The target is a putative lipoprotein from Leptonema.

Target sequence: MARILVLAILTLLFTACHDPVEQKCLKICDKVVQCAASDQGAELQTRVRISCMDGCTIHQADILECYNENMECETLGKCMFNAIMSQY

Starting antibody Fv, with the heavy chain (HC) and light chain (LC) each numbered sequentially: VH: QVQLVQSGAEVKKPGSSVKVSCKASGYTFTYYSINWVRQAPGQGLEWMGRVSPYSGSTDYAEKFKKRVTITADKSTSTAYMELSSLRSEDTAVYYCARALFFYLALAYWGQGTLVTVSS VL: EIVLTQSPDFQSVTPKEKVTITCSANSASPFYYWYQQKPDQSPKLWVHGFNYLESGVPSRFSGSGSGTDFTLTINSLEAEDAATYYCHHVYNYTSTFGGGTKVEIK

This is the structural model for those sequences.
């Protein structure tokens, strides 16, 4: 009983503690899809979102140096591009 | 649906300039860069440059930097490419193309504009 | 100066056989794309980064690679795949195209 309850509580605590990186990237990538694929079919929008999330979770620190929620699409594109290119 | 419609074919003399237009429709013009790519007869694709219709900022290929001017007019949703000091080697089909992301893949292409430079 | 070397320039390939087209850049970037062009037509975006096929592109096409080297593969060539293929690489806001690969049916 106590071991199962402790495991259940720990699991709930982990699921209730949202990953701040993931949450910020979700918002950023929603905007990326809007800017890059809003006039595309659902398949492309999904692939753009997945690719963005992969890149954003790796490069979040660099993206957050330039990102703000009020960015225009051009500025967001430069921010994402520069952040990803910083490894190369 | 996204469309890029270019101005018609032109015949030019060496030393003159040409200005090709690209009218965009079916999307928010200021959100995506317009790129210019040319293709000489029987040859490959050659990127010339791009413009941001939002800010007017440009990136040019080094080969064309001194002779090309790329602009965008927000009010008419039209991009322009002007190539000066034309030579016979500039005979090509000139394409405009819209990126998916700023500075990324070229998803939508105009029909092309043949520019012939001959004396 | 960014250099993008595409090879081969030309392939004549028996139907159902595998086609491999390669590009090599002198600067590393994750931003690479493939275009298909048939005679008298505008180029079409065919495969873009992260191995995503454009809508309507058959699953026999795939892209792979990293940094400086990337490959387009047609795992079983069909007659309709006869075309010229171009790679495209973006580095420091500069786009560069490869020289192209003309693929013909033998």
């Amino acid at each position: 009983m106590a071991r199962i309850l402790v495991l259940a509580i720990l699991t709930l605590l982990f699921t209730a503690c949202h990953d701040p990186v993931e949450q910020k990237c979700l918002k950023i990538c929603d905007k990326v899809v809007q800017c890059a694929a809003s006039d595309q079919g659902a398949e492309l929008q999904t692939r753009v979102r997945i690719s963005c999330m992969d890149g954003c979770t790796i490069h979040q620190a660099d993206i957050l140096e330039c990102y703000n929620e009020n960015m225009e699409c051009e500025t967001l594109g430069k921010c994402m591009f520069n952040a990803i290119m910083s490894q190369y | 649906q996204v469309q890029l419609v270019q101005s018609g074919a032109e015949v030019k003399k060496p030393g003159s300039s040409v200005k090709v237009s690209c009218k965009a429709s079916g999307y928010t013009f200021t959100y995506y860069s317009i790129n210019w790519v040319r293709q000489a007869p029987g040859q490959g694709l050659e990127w010339m440059g791009r413009v941001s219709p939002y800010s007017g900022s440009t990136d040019y290929a080094e080969k064309f930097k001194k002779r090309v001017t790329i602009t965008a007019d927000k009010s008419t949703s039209t991009a322009y490419m002007e190539l000066s000091s034309l030579r016979s080697e500039d005979t090509a089909v000139y394409y405009c193309a819209r990126a998916l992301f700023f500075y990324l893949a070229l998803a939508y292409w105009g029909q092309g504009t043949l520019v012939t430079v001959s004396s | 100066e960014i250099v993008l070397t595409q090879s081969p320039d030309f392939q004549s390939v028996t139907p159902k056989e595998k086609v491999t087209i390669t590009c090599s850049a002198n600067s590393a970037s994750p931003f690479y794309y493939w275009y298909q062009q048939k005679p008298d037509q505008s180029p079409k975006l065919w495969v873009h980064g992260f191995n995503y096929l454009e809508s309507g592109v058959p699953s026999r096409f795939s892209g792979s690679g990293s940094g400086t080297d990337f490959t387009l593969t047609i795992n079983s060539l069909e007659a309709e795949d006869a075309a010229t293929y171009y790679c495209h690489h973006v580095y420091n806001y500069t786009s560069t195209f490869g020289g192209g690969t003309k693929v013909e049916i033998k």

All structures and binding changes described here are computed predictions, not measurements.

## Design 1: LC N92Q

With LC N92Q installed in CDR-L3, the antibody is predicted to be a superior binder. The asparagine only grazes target F81, whereas glutamine, one methylene longer, also brushes M85. More changes occur in CDR-H3, where HC F101 gains contact with target C35, C73 and L76, while HC F102 leaves C73 and E74 and HC Y103 leaves K78. The benefit may therefore owe more to a resettled interface than to the glutamine's own light contacts. This design becomes the parent, the baseline for further substitutions.

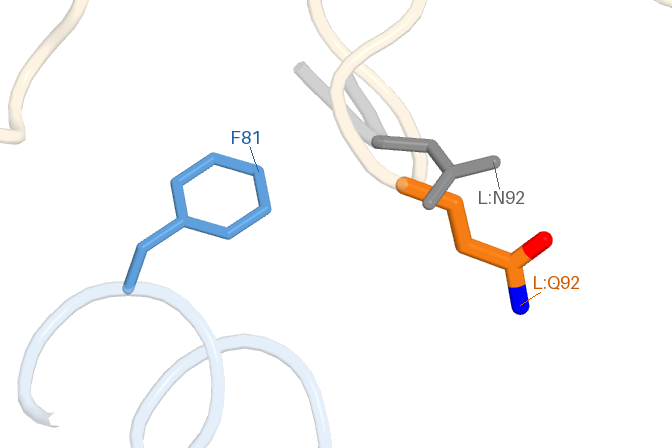
LC N92Q beside target F81, with the old side chain in gray, the new one in orange and target residues in blue. The close-ups each come from a single predicted structure, whose polar contacts are dashed; only those that persist from model to model count as bonds in the text.

## Design 2: LC A28N, F50V and Y52Q

Together, LC A28N, F50V and Y52Q render the antibody far less potent in predicted binding. In the parent, LC A28 in CDR-L1 lightly touches target M85 and Y88. In CDR-L2, LC F50 has no consistent partner and LC Y52 lies against target R47. Losing an aromatic face beside that arginine could be costly, but the variant cannot be placed reliably and no substitution is isolated. The parent is kept.

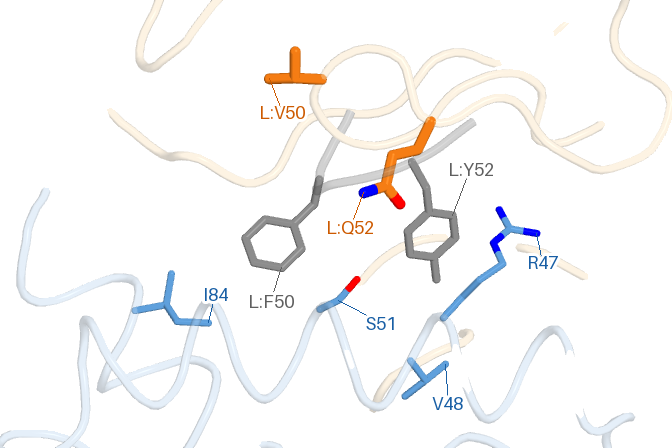
LC Y52Q and F50V, overlaid on the parent's pose, with target R47, V48, S51 and I84.

## Design 3: HC Y32Q, Y54I and S55L

Grafting HC Y32Q, Y54I and S55L onto the parent loosens its predicted grip. HC Y32 in CDR-H1 hydrogen-bonds to the backbone of target C35 and A36, while in CDR-H2, HC Y54 bonds to E72 and HC S55 to E74. All three hydroxyl groups disappear, and isoleucine and leucine offer no polar replacement. With no dependable model of the variant, the cost cannot be divided among them, and none is retained.

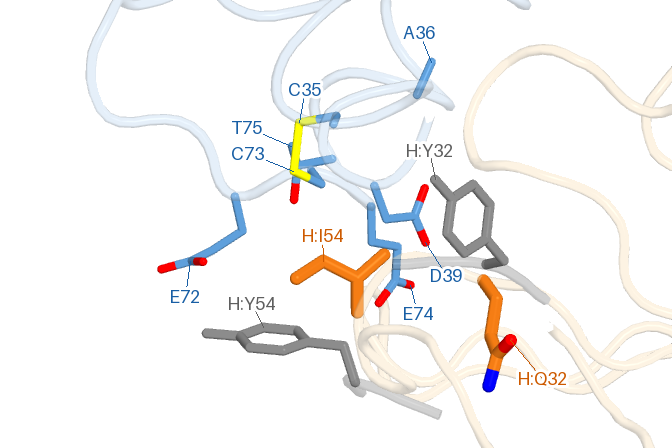
HC Y54I and Y32Q, overlaid on the parent's pose, with target residues including C35, A36, E72 and E74.

## Design 4: HC Y32D, HC S52T and LC F31H

HC Y32D, HC S52T and LC F31H leave the antibody a weaker predicted binder, and its pose is uncertain. Aspartate is probably too short to reproduce the backbone bonds of HC Y32. Threonine preserves the hydroxyl that HC S52 offers target E74, but adds a branch. Histidine brings polarity to CDR-L1, where LC F31 covers the hydrophobic target residues F81, I84 and M85. Any of these could contribute, and the parent stands.

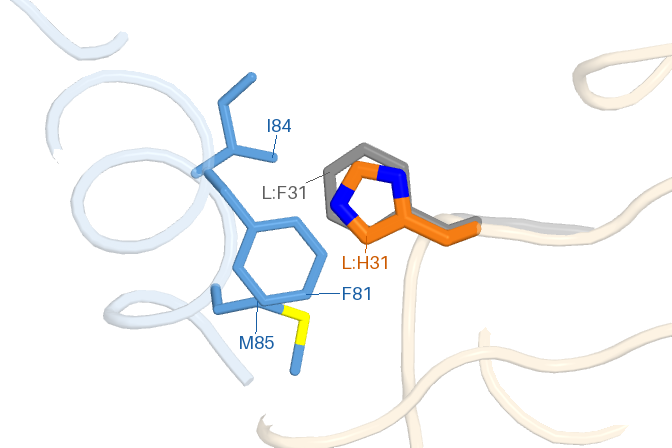
LC F31H, overlaid on the parent's pose, with target F81, I84 and M85.

## Design 5: LC S29I

Here LC S29I, in CDR-L1, is examined. Predicted binding is greatly diminished by it. The serine sits against target M85, so a hydrophobic replacement might seem a natural match, yet no convincing complex emerges. The larger, β-branched isoleucine may crowd the site or disturb the loop. Serine stays.

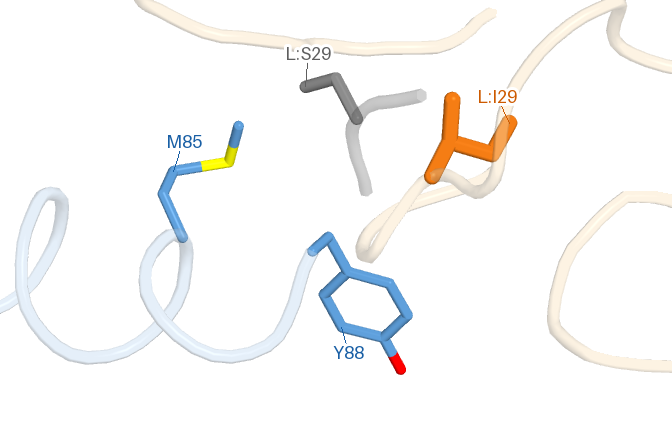
LC S29I near target M85 and Y88.

## Design 6: LC S29L

With LC S29L installed, the antibody is expected to be a far inferior binder, again without a well-defined pose. Leucine branches farther from the backbone than isoleucine, so β-branching alone cannot explain both results. More likely, this position beside target M85 needs a small side chain or the serine hydroxyl. The parent is unchanged.

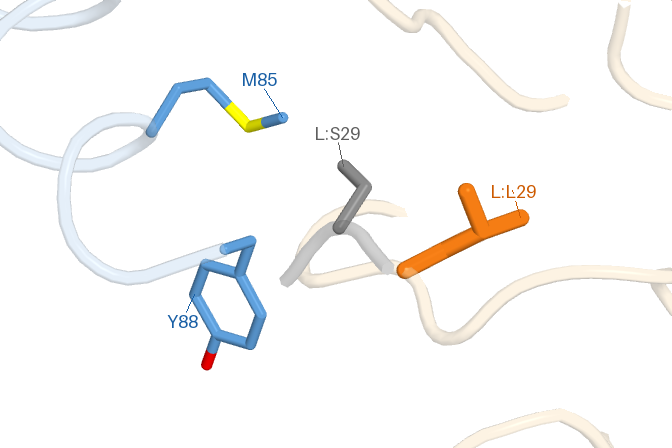
LC S29L near target M85 and Y88.

## Design 7: HC Y54D

HC Y54D renders the antibody neither more nor less potent in predicted binding. The tyrosine's hydrogen bond and packing with target E72 give way to a carboxylate near the like-charged E74, and a backbone hydrogen bond between LC L53 and target R47 also disappears. These contacts would suggest a penalty and do not explain the tolerance. The tyrosine appears dispensable, but aspartate offers no gain and is not adopted.

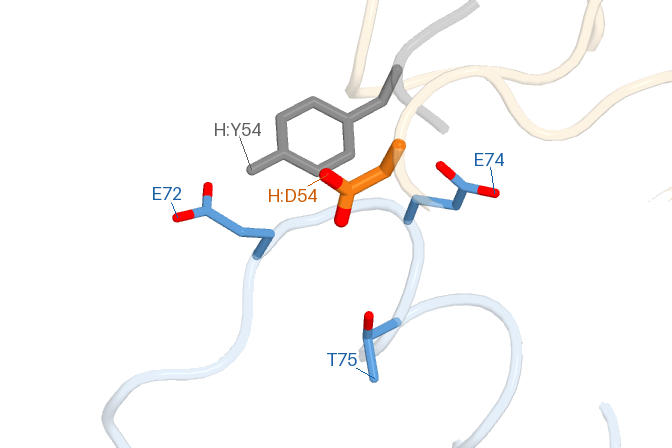
HC Y54D with target E72, E74 and T75.

## Design 8: LC Y93K

Grafting LC Y93K onto the parent sharply loosens its predicted grip. This CDR-L3 tyrosine rests against target K78, F81 and N82 and hydrogen-bonds to N82. Lysine lacks the broad ring and would bring a positive charge near K78. Both effects are plausible causes, although the variant's placement is too uncertain to confirm either. Tyrosine is retained.

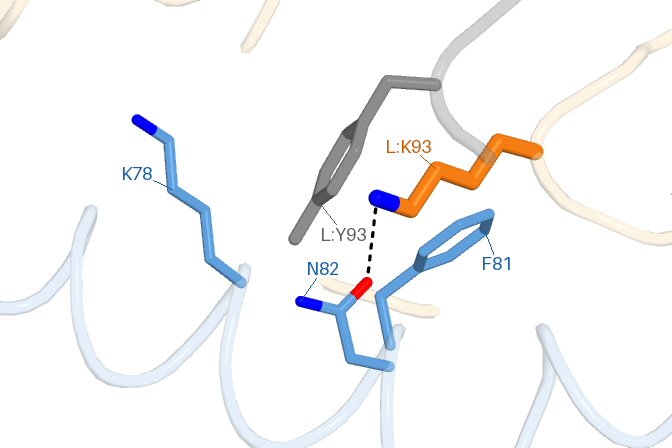
LC Y93K with target K78, F81 and N82.

## Design 9: HC S52R, LC F31E and LC Y91N

HC S52R, LC F31E and LC Y91N leave the antibody a much weaker predicted binder, with no reliable binding geometry. Arginine could in principle pair with target E74, as the serine does through a hydrogen bond. However, glutamate replaces the LC F31 ring on the F81, I84 and M85 patch, and asparagine replaces the CDR-L3 ring of LC Y91 on M85. Stripping aromatic cover from this nonpolar surface is a likely liability, though the individual effects are unknown. The set is discarded.

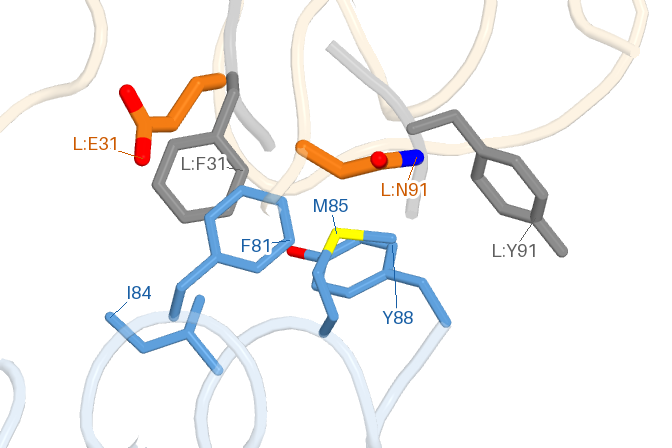
LC F31E and Y91N, overlaid on the parent's pose, with target F81, I84, M85 and Y88.

## Design 10: HC F101I

Here HC F101I, in CDR-H3, is examined. Modelled binding is diminished by it, and the pose becomes ambiguous. The phenylalanine nestles among target V32, C35, A36, C73, L76 and G77, bridging two helices. Isoleucine is also hydrophobic, but it is shorter and not flat, so it probably fills this site less well. Phenylalanine stays.

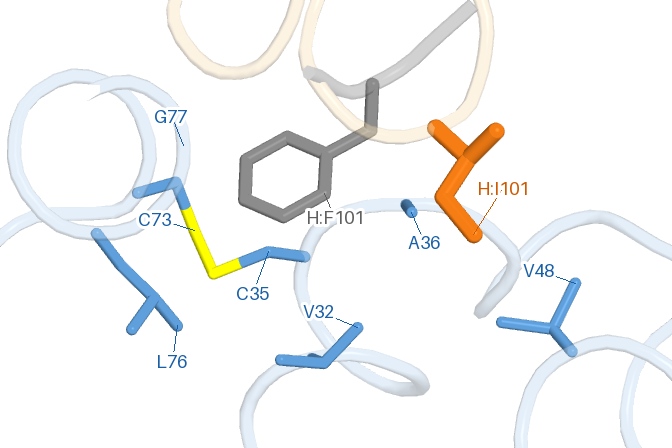
HC F101I among target residues including V32, C35, A36, C73, L76 and G77.

## Design 11: HC R98K

With HC R98K installed, the antibody is predicted to be a far inferior binder. This arginine, at the base of CDR-H3, forms a salt bridge with target D39 in the starting design but only just reaches it in the parent. So light a contact hardly explains the loss, and the variant yields no trustworthy pose. Because lysine keeps the charge, arginine's reach or its support of the loop may be what matters. The parent is kept.

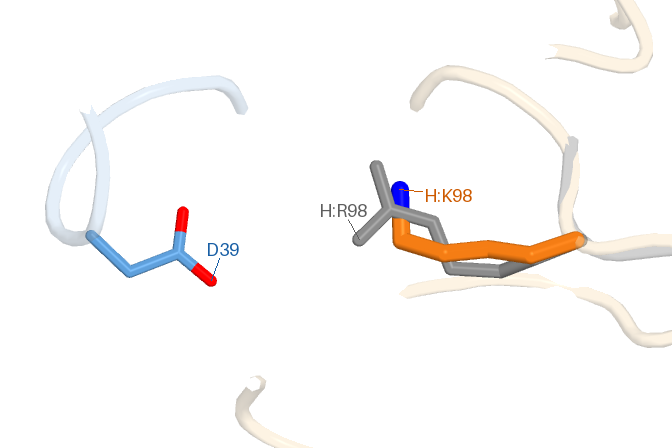
HC R98K, overlaid on the parent's pose, with target D39.

## Design 12: HC S52L, Y54F and F102N

HC S52L, Y54F and F102N render the antibody far more potent in predicted binding. In CDR-H2, HC L52 trades the serine's hydrogen bond to target E74 for packing against E74 and K78, whose side chains have nonpolar stems. HC F54 loses the hydrogen bond to E72 but lies against both E72 and E74, bonding to the latter through its backbone. In CDR-H3, HC N102 gives up the phenylalanine's contacts with target M80 and I84, stays against G77 and hydrogen-bonds to the E74 backbone.

Elsewhere, HC Y103 settles onto target K78 and F81, while HC F101 loses V32 and C73 and LC S29 loses M85. A closer fit around E74 and K78 may account for the gain, but the credit belongs to the set. All three substitutions enter the new parent.

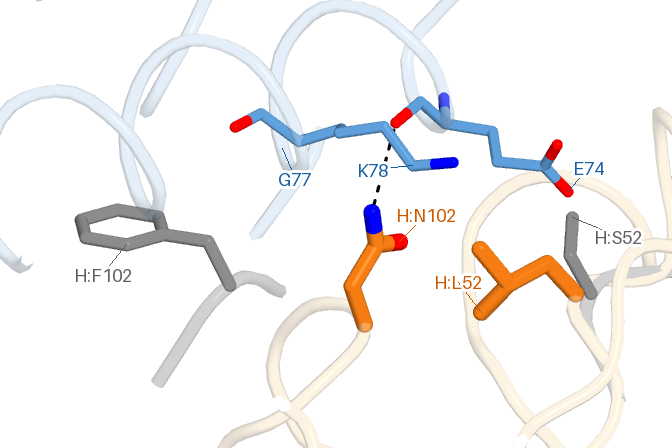
HC F102N and S52L with target E74, G77 and K78, the previous parent overlaid on the new pose.

## Design 13: HC L52M, F54L and N102Y

Grafting HC L52M, F54L and N102Y onto the new parent greatly loosens its predicted grip. HC M52 keeps target E74 but loses K78, and HC L54 keeps only E72. HC Y102 extends its packing to C73 and E74 and bonds to the backbone of both. Meanwhile, HC F101 loses C35 and L76, and HC Y32 loses its bond to the C35 backbone. The bulky tyrosine may gain contacts at its neighbors' expense, although its effect is not isolated. None of the three is carried forward.

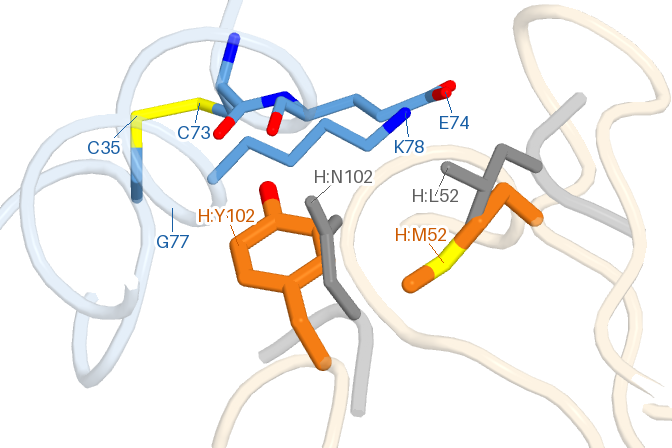
HC N102Y and L52M with target C35, C73, E74, G77 and K78.

## Design 14: LC V90L

LC V90L leaves the antibody an equally good binder in the prediction. Both side chains at this CDR-L3 position rest on target F81. With leucine, HC L104 loses contact with F81 and HC N102 gains packing against E74. The extra carbon seems to redistribute contacts without improving the overall fit, so valine remains.

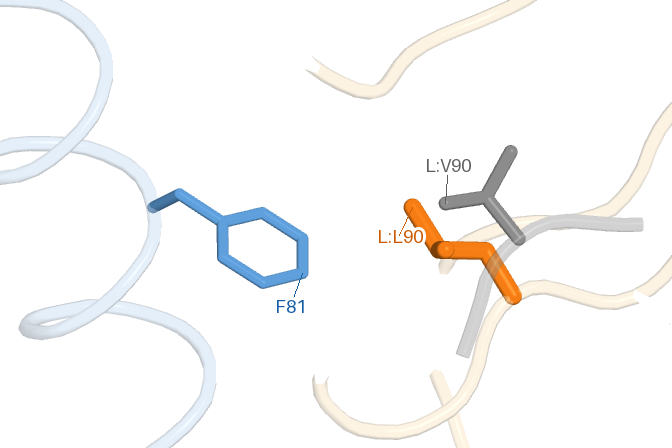
LC V90L beside target F81.

## Design 15: HC Y103T

Here HC Y103T, in CDR-H3, is examined. Predicted binding is severely diminished by it. The tyrosine spans target K78 and F81, a suitable setting for a ring that can meet both a lysine stem and another aromatic group. Threonine keeps a hydroxyl but probably lacks the surface to bridge them, and the variant has no settled pose. Tyrosine is kept.

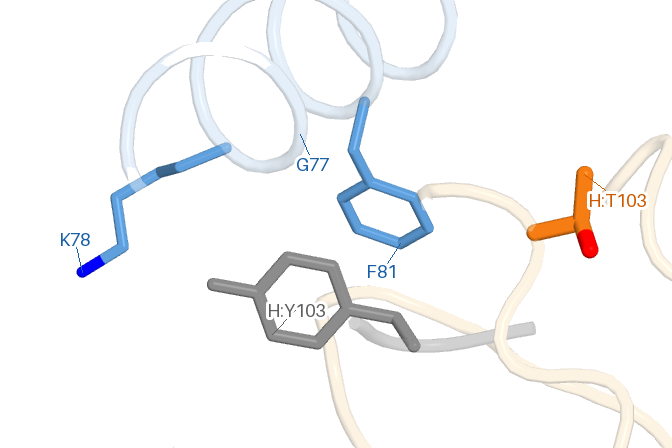
HC Y103T, overlaid on the parent's pose, with target G77, K78 and F81.

## Design 16: HC Y108N

With HC Y108N installed, the antibody is expected to be an equivalent binder. The tyrosine, at the end of CDR-H3, hydrogen-bonds to target Q40, whereas the shorter asparagine finds no lasting partner. HC F101 gains contact with target V32 and M80. Either the Q40 bond contributes little or this packing offsets its loss. The parent is retained.

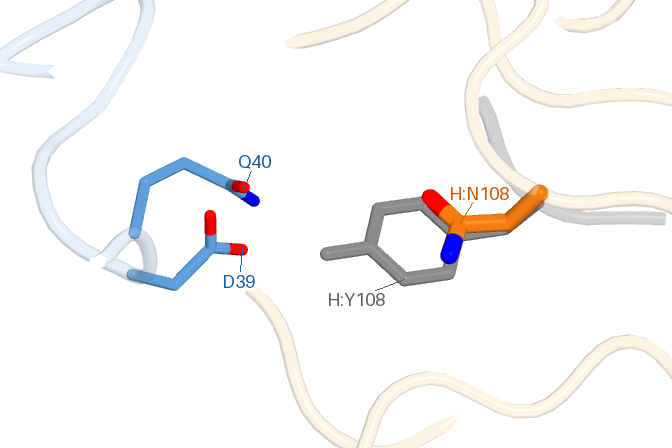
HC Y108N with target D39 and Q40.

## What the predictions favor

Design 12 is the best overall, carrying LC N92Q with HC S52L, Y54F and F102N. Its predicted binding is far better than that of the starting antibody, although the modelled interface is only moderately certain.

Final sequences: VH: QVQLVQSGAEVKKPGSSVKVSCKASGYTFTYYSINWVRQAPGQGLEWMGRVLPFSGSTDYAEKFKKRVTITADKSTSTAYMELSSLRSEDTAVYYCARALFNYLALAYWGQGTLVTVSS VL: EIVLTQSPDFQSVTPKEKVTITCSANSASPFYYWYQQKPDQSPKLWVHGFNYLESGVPSRFSGSGSGTDFTLTINSLEAEDAATYYCHHVYQYTSTFGGGTKVEIK

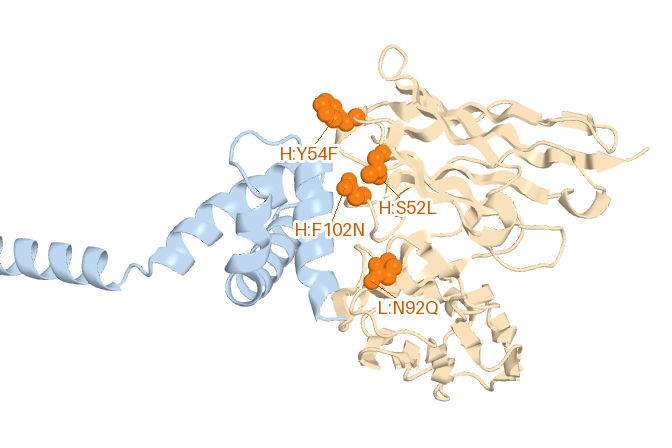
The final complex, with the target in pale blue, the antibody in pale orange and the substituted side chains as orange spheres.

The predictions favor aromatic side chains along the target's helices: phenylalanine at HC 101 among C35, A36, L76 and G77, tyrosine at HC 103 across K78 and F81, and tyrosine at LC 93 against F81 and N82. LC F31 and LC Y91 cover the nonpolar surface around M85, and HC Y32 bonds to the C35 backbone, though these three are tested only in combinations.

Around target E74, the favored arrangement combines leucine at HC 52, phenylalanine at HC 54 and a compact hydrogen-bonding asparagine at HC 102, with HC S55 still bonded to the glutamate. Arginine is preferred at HC 98 opposite target D39, glutamine at LC 92 and serine at LC 29. HC 54, HC 108 and LC 90 each tolerate a substitution without benefit.

The changes to avoid are bulky aliphatic residues at LC 29, the loss of rings at HC 101, HC 103 or LC 93, and lysine at HC 98. In these predictions, preserving charge or hydrophobicity is not enough when the side chain's shape no longer suits its site.